Sequential variants of a 69-residue minibinder against a DsbA family protein from Acetobacteraceae

Target, DsbA family protein (the sequence may be one domain of it): MPMNRRHLMLGAGSVALAGTGLITPAMAQAADPRMADRAVGKADAKVTVIEYFSLTCPHCAAFHRTTYPQVKKELIDTGKIRFVFRDFPLDQLALAGAMVARALPADRYEGFVGVLLGSQDRWAFNRNVNNMEEIAKLAALAGMSRPDFEKTIGDDGLRRAILEGRLKAEQTDKVDATPTFLFNGNKQSGELSYDRFAELVAKAGG
Starting minibinder: QSIIDFIDFFSDSGFEPETPEEAEEVIAEFRRRNPDADVDEASARRFARLQVRFRLDPEYRERRRRFGQ

In silico complex, binder last:
């Protein structure tokens, strides 16, 4: 690069409006758009909060049930924070759920994650059912055909990409529990009440 | 790289270690099956210890008892 270019598509990911700088080759297909950040709220908010979570973690479900609704209403939807979901799958079922969530259209990601966290007893903890089939049924309700579910679950590249993200979280951010939050990079392990969450946002915004 | 291969092995194997000793057995089994792998032992042990902690979490165990047993 070109401008050569490095910085093409991804296309998405950056808006560096491919700038006037046209450049090289057949479009690179290196980045998997399913691994793009899954974020809600204002993209340039003063505070970014990352949640490292597992879909089979009861404490992640508790945060989503007891605290996340107020966080969404008071902090995310008002533009006070950017909230980023990051996978930290603790087991095979959480990994499968994360793969499905990332294969859905990006605008369905948050809702699907909420459905899985809100119904853990149905698909993750009931040992009298086929847990993968329960995920497939929930994926179908979110608009994923059975062939697309099977293709997604069998995608070794996606699976390894999610596991690489987990490894990076362990190595770089020293994540060793779920949920774990970063408030502009400042780590806080464990589920949080709304009041404590809001306090940490205010401190990070500072 | 080898630590991702270990994590994949752990995830696919059905192992559910509940003690540090069982976690070490998973690492040992990976090495037996992959003698040429150069896995970072500290990383593998950190991963395996986290899995033990997850399995021993009281809320996790209560949910398994209530809805699956």
């Amino acid at each position: 690069m070109p401008m050569n270019r490095r910085h093409l598509m991804l296309g998405a990911g950056s808006v560096a409006l491919a700038g006037t700088g046209l450049i090289t080759p057949a479009m690179a297909q290196a980045a998997d758009p399913r691994m793009a950040d899954r974020a809600v709220g204002k993209a340039d908010a003063k505070v970014t909060v990352i949640e490292y979570f597992s879909l089979t973690c009861p404490h992640c479900a508790a945060f989503h049930r007891t605290t996340y609704p107020q966080v969404k209403k008071e902090l995310i939807d008002t533009g006070k924070i950017r909230f980023v979901f990051r996978d930290f799958p603790l087991d095979q079922l959480a990994l499968a759920g994360a793969m499905v969530a990332r294969a859905l259209p990006a605008d369905r990601y948050e809702g699907f994650v909420g459905v899985l966290l809100g119904s853990q007893d149905r698909w993750a903890f009931n040992r009298n059912v086929n847990n993968m089939e329960e995920i497939a049924k929930l994926a179908a309700l979110a608009g994923m055909s059975r062939p697309d579910f099977e293709k997604t679950i069998g995608d070794d590249g996606l699976r390894r990409a999610i596991l690489e993200g987990r490894l990076k979280a362990e190595q770089t951010d020293k994540v060793d529990a779920t949920p774990t939050f970063l408030f502009n990079g400042n780590k806080q392990s464990g589920e949080l009440s709304y009041d404590r969450f809001a306090e940490l946002v205010a401190k990070a915004g500072g | 790289q080898s630590i991702i291969d270990f994590i994949d092995f752990f995830s696919d194997s059905g192992f559910e270690p509940e003690t540090p000793e069982e976690a070490e057995e998973v690492i040992a089994e990976f090495r037996r099956r992959n003698p040429d792998a150069d896995v970072d032992e500290a990383s593998a042990r950190r991963f395996a210890r986290l899995q033990v902690r997850f399995r021993l979490d009281p809320e996790y165990r209560e949910r398994r008892r209530r809805f699956g047993q």

The structures and outcomes described here are all computed by a model; they are likely, but no experiment has verified them.

1. The first variant is built on the starting design, which serves as the first running best, and carries L50W and R64K. Binder Leu50, on helix 3, touches target Phe88, Leu90 and Asp176. Binder Arg64, on helix 4, lies against target Phe125, with its charge close to that of target Arg127. The variant ranks far worse and is expected to reduce affinity strongly, so the starting design stays. The model settles on no reliable placement, so no new contacts can be read. The bulk of tryptophan may be hard to accommodate at position 50, but the two mutations are not separated.

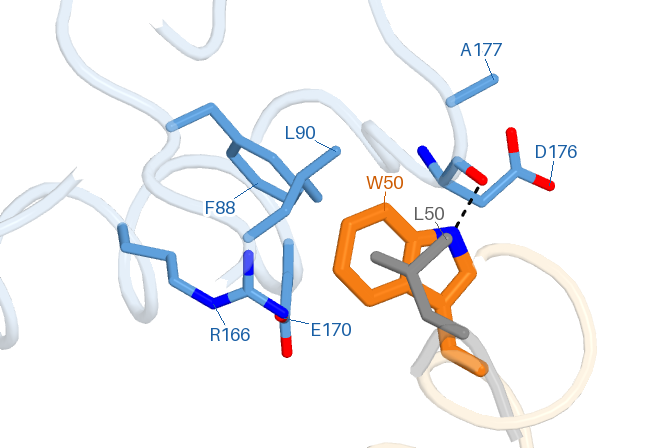
Close-up of L50W with target Phe88, Leu90, Arg166, Glu170, Asp176 and Ala177; the old side chain is gray, the new one orange and the target's residues blue. Here and below, any dashes link polar atoms that lie close in one sampled model; the text counts only contacts that most of the models share.

2. The next variant combines Q1N and I7M. Binder Gln1, in the N-terminal loop, has no lasting contact with the target, while binder Ile7, on helix 1, touches target Leu163. This variant ranks better than the running best and replaces it, with both mutations carried forward. Met7 now reaches target Arg166 and Leu167 as well as Leu163, and Asn1 only grazes target Arg160. The longer, flexible nonpolar side chain of methionine probably accounts for the wider contact on helix 1.

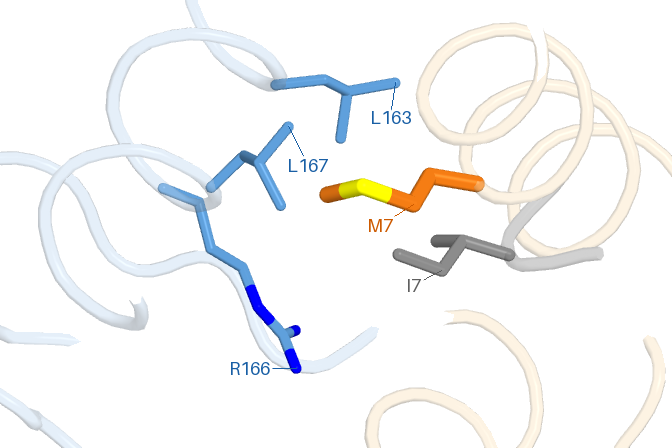
Close-up of I7M with target Leu163, Arg166 and Leu167.

3. E16V and Y60H are introduced together. Binder Glu16, in a loop, grazes target Arg127; binder Tyr60, on helix 4, touches target Pro58 and Phe125. The pair is expected to reduce affinity and ranks worse, leaving the running best in place. His60 hydrogen-bonds to the backbone of target Thr56 and touches target Cys57 and Pro58, but no longer meets Phe125. Val16 has no steady contact. Elsewhere, binder Arg63 gains target Pro58, and the backbone of binder Gly68 hydrogen-bonds to target Arg127. The smaller, more polar ring at position 60 may be a poorer partner for this greasy patch.

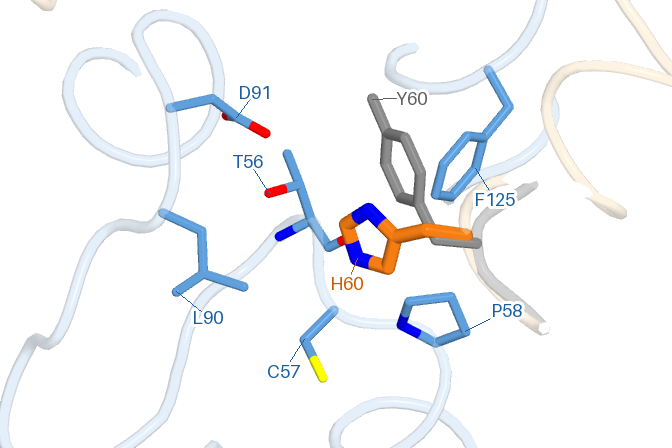
Close-up of Y60H with target Thr56, Cys57, Pro58, Leu90, Asp91 and Phe125.

4. This variant carries D57Y and R64F. Binder Asp57, in the loop before helix 4, hydrogen-bonds to target His59. Binder Arg64 touches target Phe125 and Arg127, despite the like charge of the latter. Ranking is far worse, and neither mutation is kept. Tyr57 still touches His59 but without the hydrogen bond, and Phe64 merely grazes Phe125 and Arg127. Binder Ile4 loses target Leu163, and binder Leu50 exchanges target Phe88 for Glu170. Binder Phe54 gains target Asp176 and binder Tyr60 a hydrogen bond to target Asp91. Loss of the polar link to His59 may contribute, though the contacts do not fully explain so large a drop.

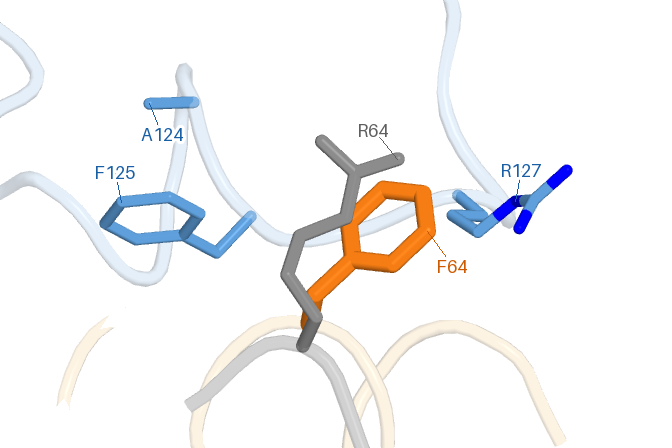
Close-up of R64F with target Ala124, Phe125 and Arg127.

5. S11L and F67Y come next. Binder Ser11, on helix 1, grazes target Gln92, Leu95 and Leu163. Binder Phe67, near the end of helix 4, touches target Asp121 and Phe125 and shares a backbone-to-backbone hydrogen bond with target Arg127. The variant is expected to enhance affinity; it ranks better and becomes the running best with both mutations. The pose shifts. Leu11 makes firmer contact with target Asp91 and Gln92, while Tyr67 now touches target Leu93. Binder Arg53 and Phe54 both gain target Asp176, and binder Leu50 again trades Phe88 for Glu170. A larger nonpolar side chain at position 11 plausibly helps, but the share due to each mutation is unknown.

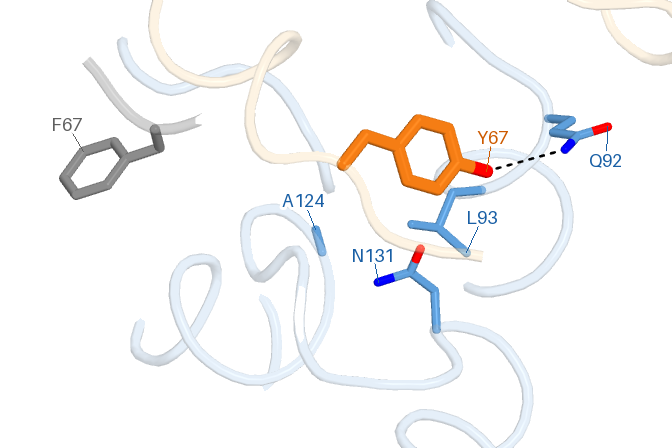
Close-up of F67Y with target Gln92, Leu93, Ala124 and Asn131, the old binder laid onto the new pose.

6. Three mutations are made at once: R33E, F54H and D57S. Binder Arg33, on helix 2, has no steady target contact. Binder Phe54, on helix 3, touches target Phe88, Leu90, Asp176 and Ala177, and binder Asp57 holds target His59 by contact and hydrogen bond. The result ranks worse, and the running best is unchanged. In a shifted pose, His54 touches Leu90 and hydrogen-bonds to target Asp91, whereas Ser57 has no steady contact. Binder Arg53 also loses its salt bridge with target Asp176. The short serine probably cannot replace aspartate's link to His59, though F54H may share the blame.

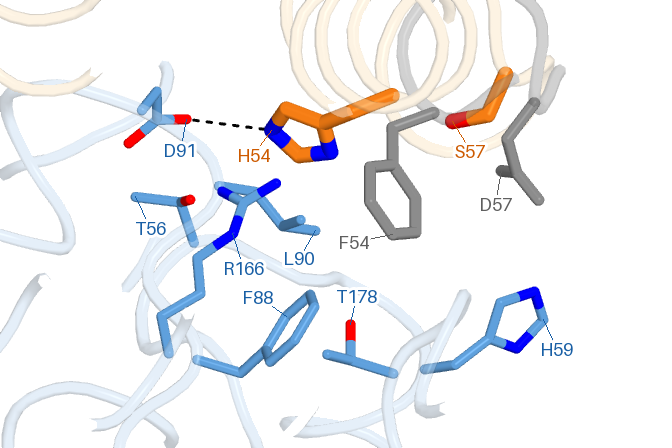
Close-up of F54H and D57S with target Thr56, His59, Phe88, Leu90, Asp91, Arg166 and Thr178.

7. R33Y is paired with E59Q. Binder Arg33 again starts without a target contact, and binder Glu59, on helix 4, touches target Pro58 and His59. The variant ranks about level with the running best, which stays. Gln59 keeps both contacts, and Tyr33 finds none. Binder Tyr67 gains target Asp121, while binder Tyr60 loses its hydrogen bond to target Asp91. Glutamine is close to glutamate in size, which may be why removing the charge changes so little.

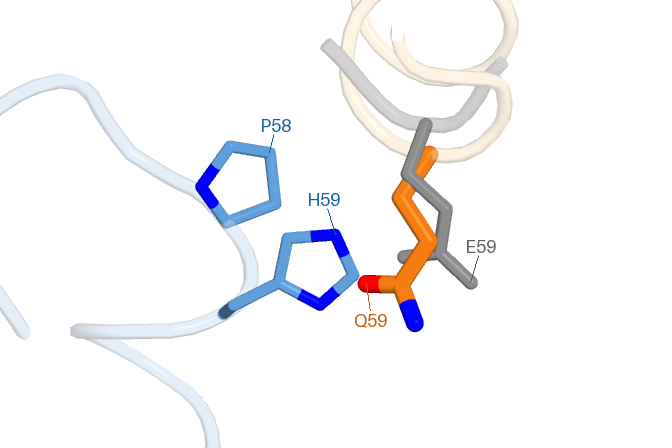
Close-up of E59Q with target Pro58 and His59.

8. Here the mutations are D36E, F54Y and R66K. Binder Asp36, in a loop, touches nothing on the target; binder Phe54 has the contacts given in paragraph 6. Binder Arg66, on helix 4, touches target Phe125 and shares backbone hydrogen bonds with target Asn126 and Arg127. Predicted affinity hardly moves, and the running best is retained. Tyr54 touches Leu90 and hydrogen-bonds to target Thr56 and Asp91, Lys66 loses its steady contacts, and Glu36 makes none. Binder Arg53 gives up its salt bridge with Asp176. The new polar bonds of Tyr54 may offset losses elsewhere.

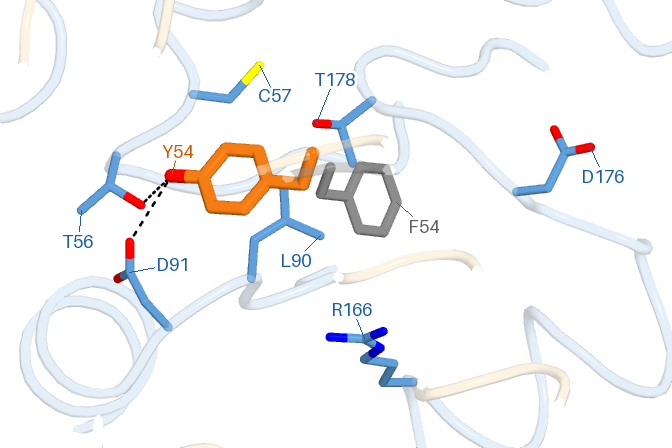
Close-up of F54Y with target Thr56, Cys57, Leu90, Asp91, Arg166, Asp176 and Thr178.

9. The variant with R32L and Y67W alters one residue that has no steady target contact, binder Arg32 on helix 2, and one that touches target Leu93, binder Tyr67. It ranks about the same, so neither mutation is adopted. Trp67 touches target Asp121, Phe125 and Asn126 and hydrogen-bonds to Asp121; Leu32 remains without contact. The hydrogen bond from binder Tyr60 to target Asp91 disappears, which may cancel part of the gain from the larger aromatic ring.

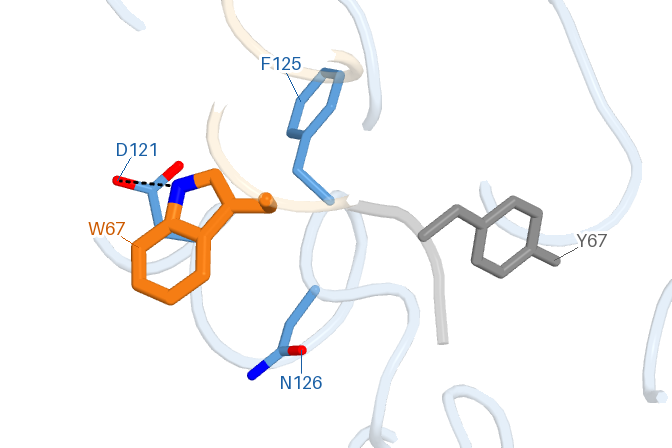
Close-up of Y67W with target Asp121, Phe125 and Asn126, the old binder laid onto the new pose.

10. L50K, Q51D and D57N are tested together. Binder Leu50 touches target Glu170 and Asp176. Binder Gln51, its neighbor on helix 3, hydrogen-bonds to the backbone of target Leu90 and to target Arg166, and binder Asp57 holds target His59. The triple variant ranks far worse and is expected to reduce affinity markedly; the running best stands. Lys50 keeps only Glu170, Asp51 forms a salt bridge with Arg166 but loses the bond to Leu90, and Asn57 just grazes His59. Binder Ile3 also loses target Leu167. The shorter aspartate at position 51 may cost the link to Leu90, but no single mutation can be held responsible.

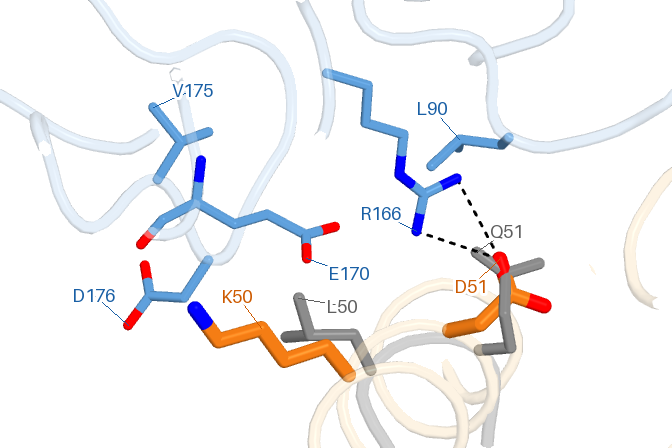
Close-up of L50K and Q51D with target Leu90, Arg166, Glu170, Val175 and Asp176.

11. This variant contains L50I, F54Y and R63M. Binder Leu50 and Phe54 begin with the contacts already described, and binder Arg63, on helix 4, touches target Pro58 and Phe125. It ranks better, and all three mutations enter the running best. Ile50 touches target Phe88, Glu170 and Asp176; Tyr54 touches Leu90 and Asp91 and hydrogen-bonds to Thr56 and Asp91; Met63 keeps Pro58 and Phe125. The pose shifts, and binder Arg46 gains hydrogen bonds to the backbone of target Glu170 and Lys174. Nonpolar methionine suits the Pro58 and Phe125 surface, although the improvement belongs to the set as a whole.

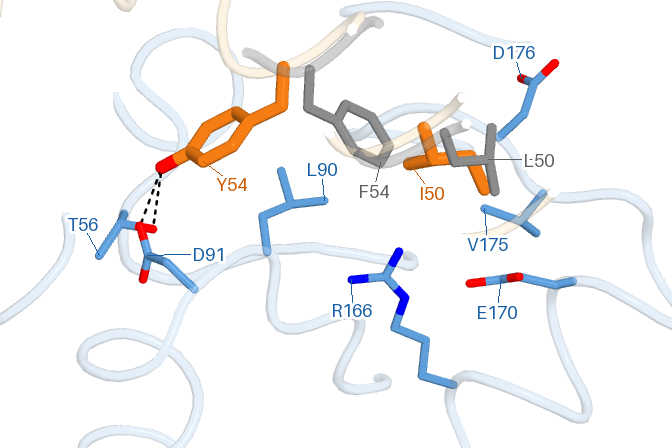
Close-up of F54Y and L50I with target Thr56, Leu90, Asp91, Arg166, Glu170, Val175 and Asp176.

12. D8N, R33K and N34S follow. Binder Asp8, on helix 1, touches target Arg159 and Leu163 and forms a salt bridge with Arg159; binder Arg33 and Asn34 have no steady target contacts. No clear change in rank results, and the running best is kept. Asn8 touches only Leu163, and Lys33 and Ser34 remain without contacts. Losing the opposite charge removes the salt bridge, which therefore seems to add little to the prediction.

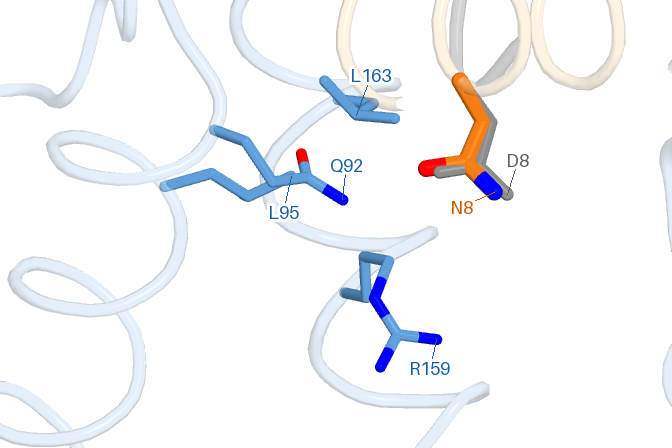
Close-up of D8N with target Gln92, Leu95, Arg159 and Leu163, the old binder laid onto the new pose.

13. I3A and D8I both fall on helix 1, where binder Ile3 touches target Leu167 and binder Asp8 pairs with target Arg159. The variant is predicted to bind about as well as the running best, which is not replaced. Ala3 still touches Leu167, and Ile8 touches target Arg160 and Leu163. Binder Arg46 loses its contacts with Glu170 and Lys174. Nonpolar contact by Ile8 may make up for the missing charge pair.

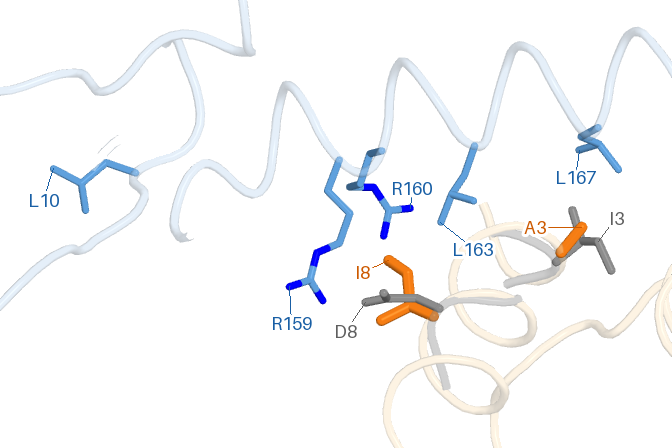
Close-up of D8I and I3A with target Leu10, Arg159, Arg160, Leu163 and Leu167.

14. With L11I and R53E, the starting contacts are binder Leu11 against target Asp91, and binder Arg53 in a salt bridge with target Asp176 and a hydrogen bond to its backbone. Rank is essentially unchanged, and both mutations are dropped. Ile11 touches Asp91 and Gln92, while Glu53 only grazes Asp176. Glutamate brings like charge to Asp176, so the contacts alone do not explain why there is no penalty.

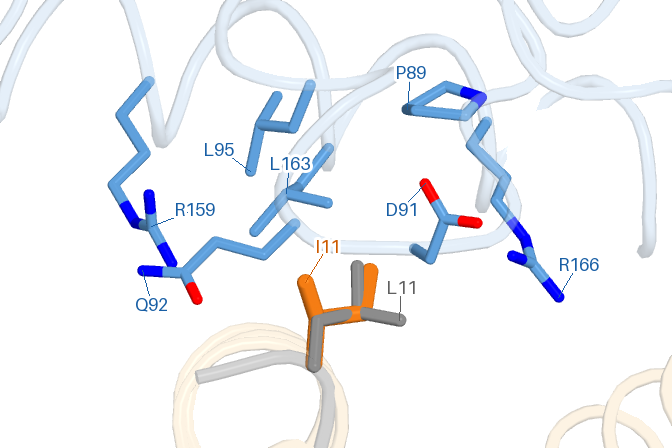
Close-up of L11I with target Pro89, Asp91, Gln92, Leu95, Arg159, Leu163 and Arg166.

15. P20D changes a helix 2 residue without steady target contact, and E59A one that touches target Pro58 and His59. Affinity is expected to stay about the same, and so does the running best. Ala59 retains both contacts, Asp20 makes none, and binder Arg46 additionally touches target Glu170. Even a small side chain appears sufficient at position 59.

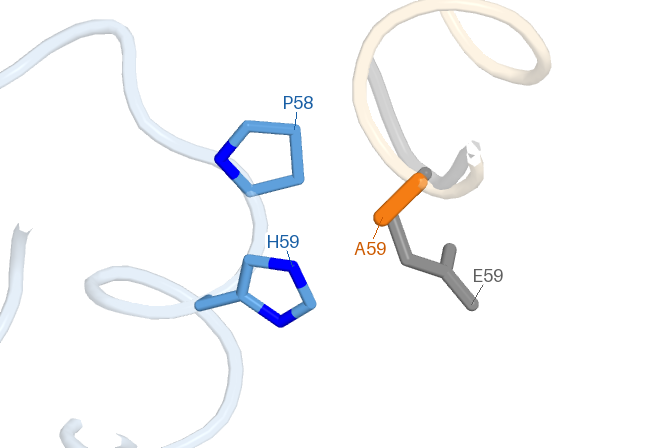
Close-up of E59A with target Pro58 and His59.

16. D12E and Y67W are combined. Binder Asp12, on helix 1, grazes target Gln92 and Arg159, and binder Tyr67 now touches target Asp121 and Phe125. The variant ranks level with the running best and does not displace it. Trp67 adds target Asn126, binder Met63 gains Asp121, and Glu12 grazes only Gln92. Binder Asp8 loses its contact with Arg159. The larger aromatic ring extends the contact without a predicted benefit.

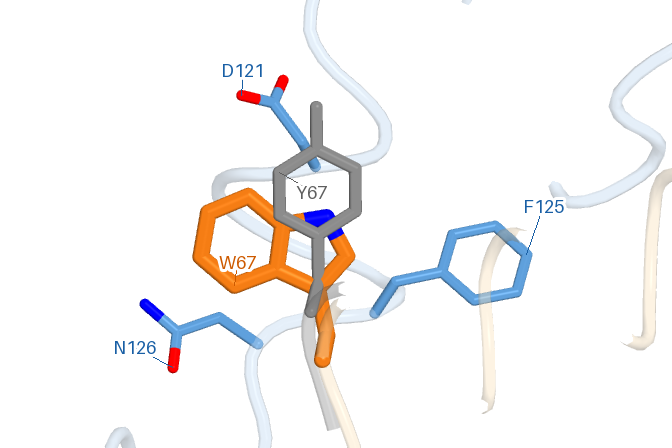
Close-up of Y67W with target Asp121, Phe125 and Asn126.

The overall best is therefore the variant of paragraph 11, which carries Q1N, I7M, S11L, L50I, F54Y, R63M and F67Y and ranks far better than the starting design.

Final minibinder: NSIIDFMDFFLDSGFEPETPEEAEEVIAEFRRRNPDADVDEASARRFARIQVRYRLDPEYREMRRRYGQ

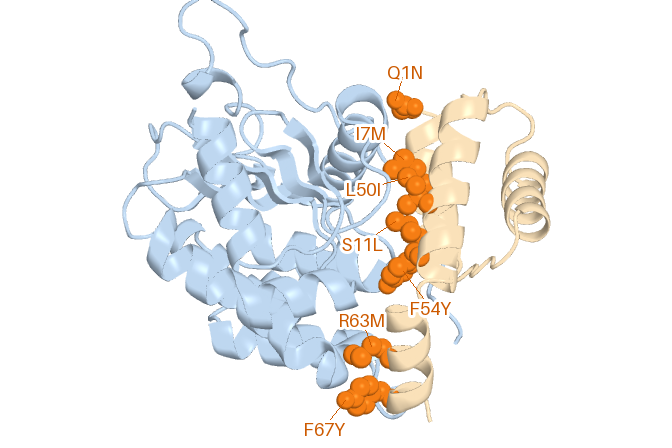
The whole final complex, target pale blue and binder pale orange, with the side chains that differ from the start as orange spheres.

Taken together, the predictions favor a binder whose helix 1 presents nonpolar side chains at positions 3, 4, 7 and 11 to the target's Leu163, Leu167 and Asp91 region; alanine is tolerated at position 3, and isoleucine at 11. On helix 3, position 50 favors a medium-sized aliphatic residue, while tryptophan and lysine there appear only in variants that rank far worse. Gln51 is best kept for its bonds to Leu90 and Arg166, and tyrosine at 54 suits the polar surroundings of Thr56 and Asp91. Asp57 deserves caution: tyrosine, serine and asparagine all occur in losing variants, though always beside other mutations. On helix 4, Tyr60, Met63 and an aromatic residue at 67 suit the surface around Pro58 and Phe125, and histidine at 60 is best avoided, again with the doubt of a paired mutation. Charge at positions 8, 53 and 59 seems dispensable, and positions 32 to 34, away from the target, offer little to gain.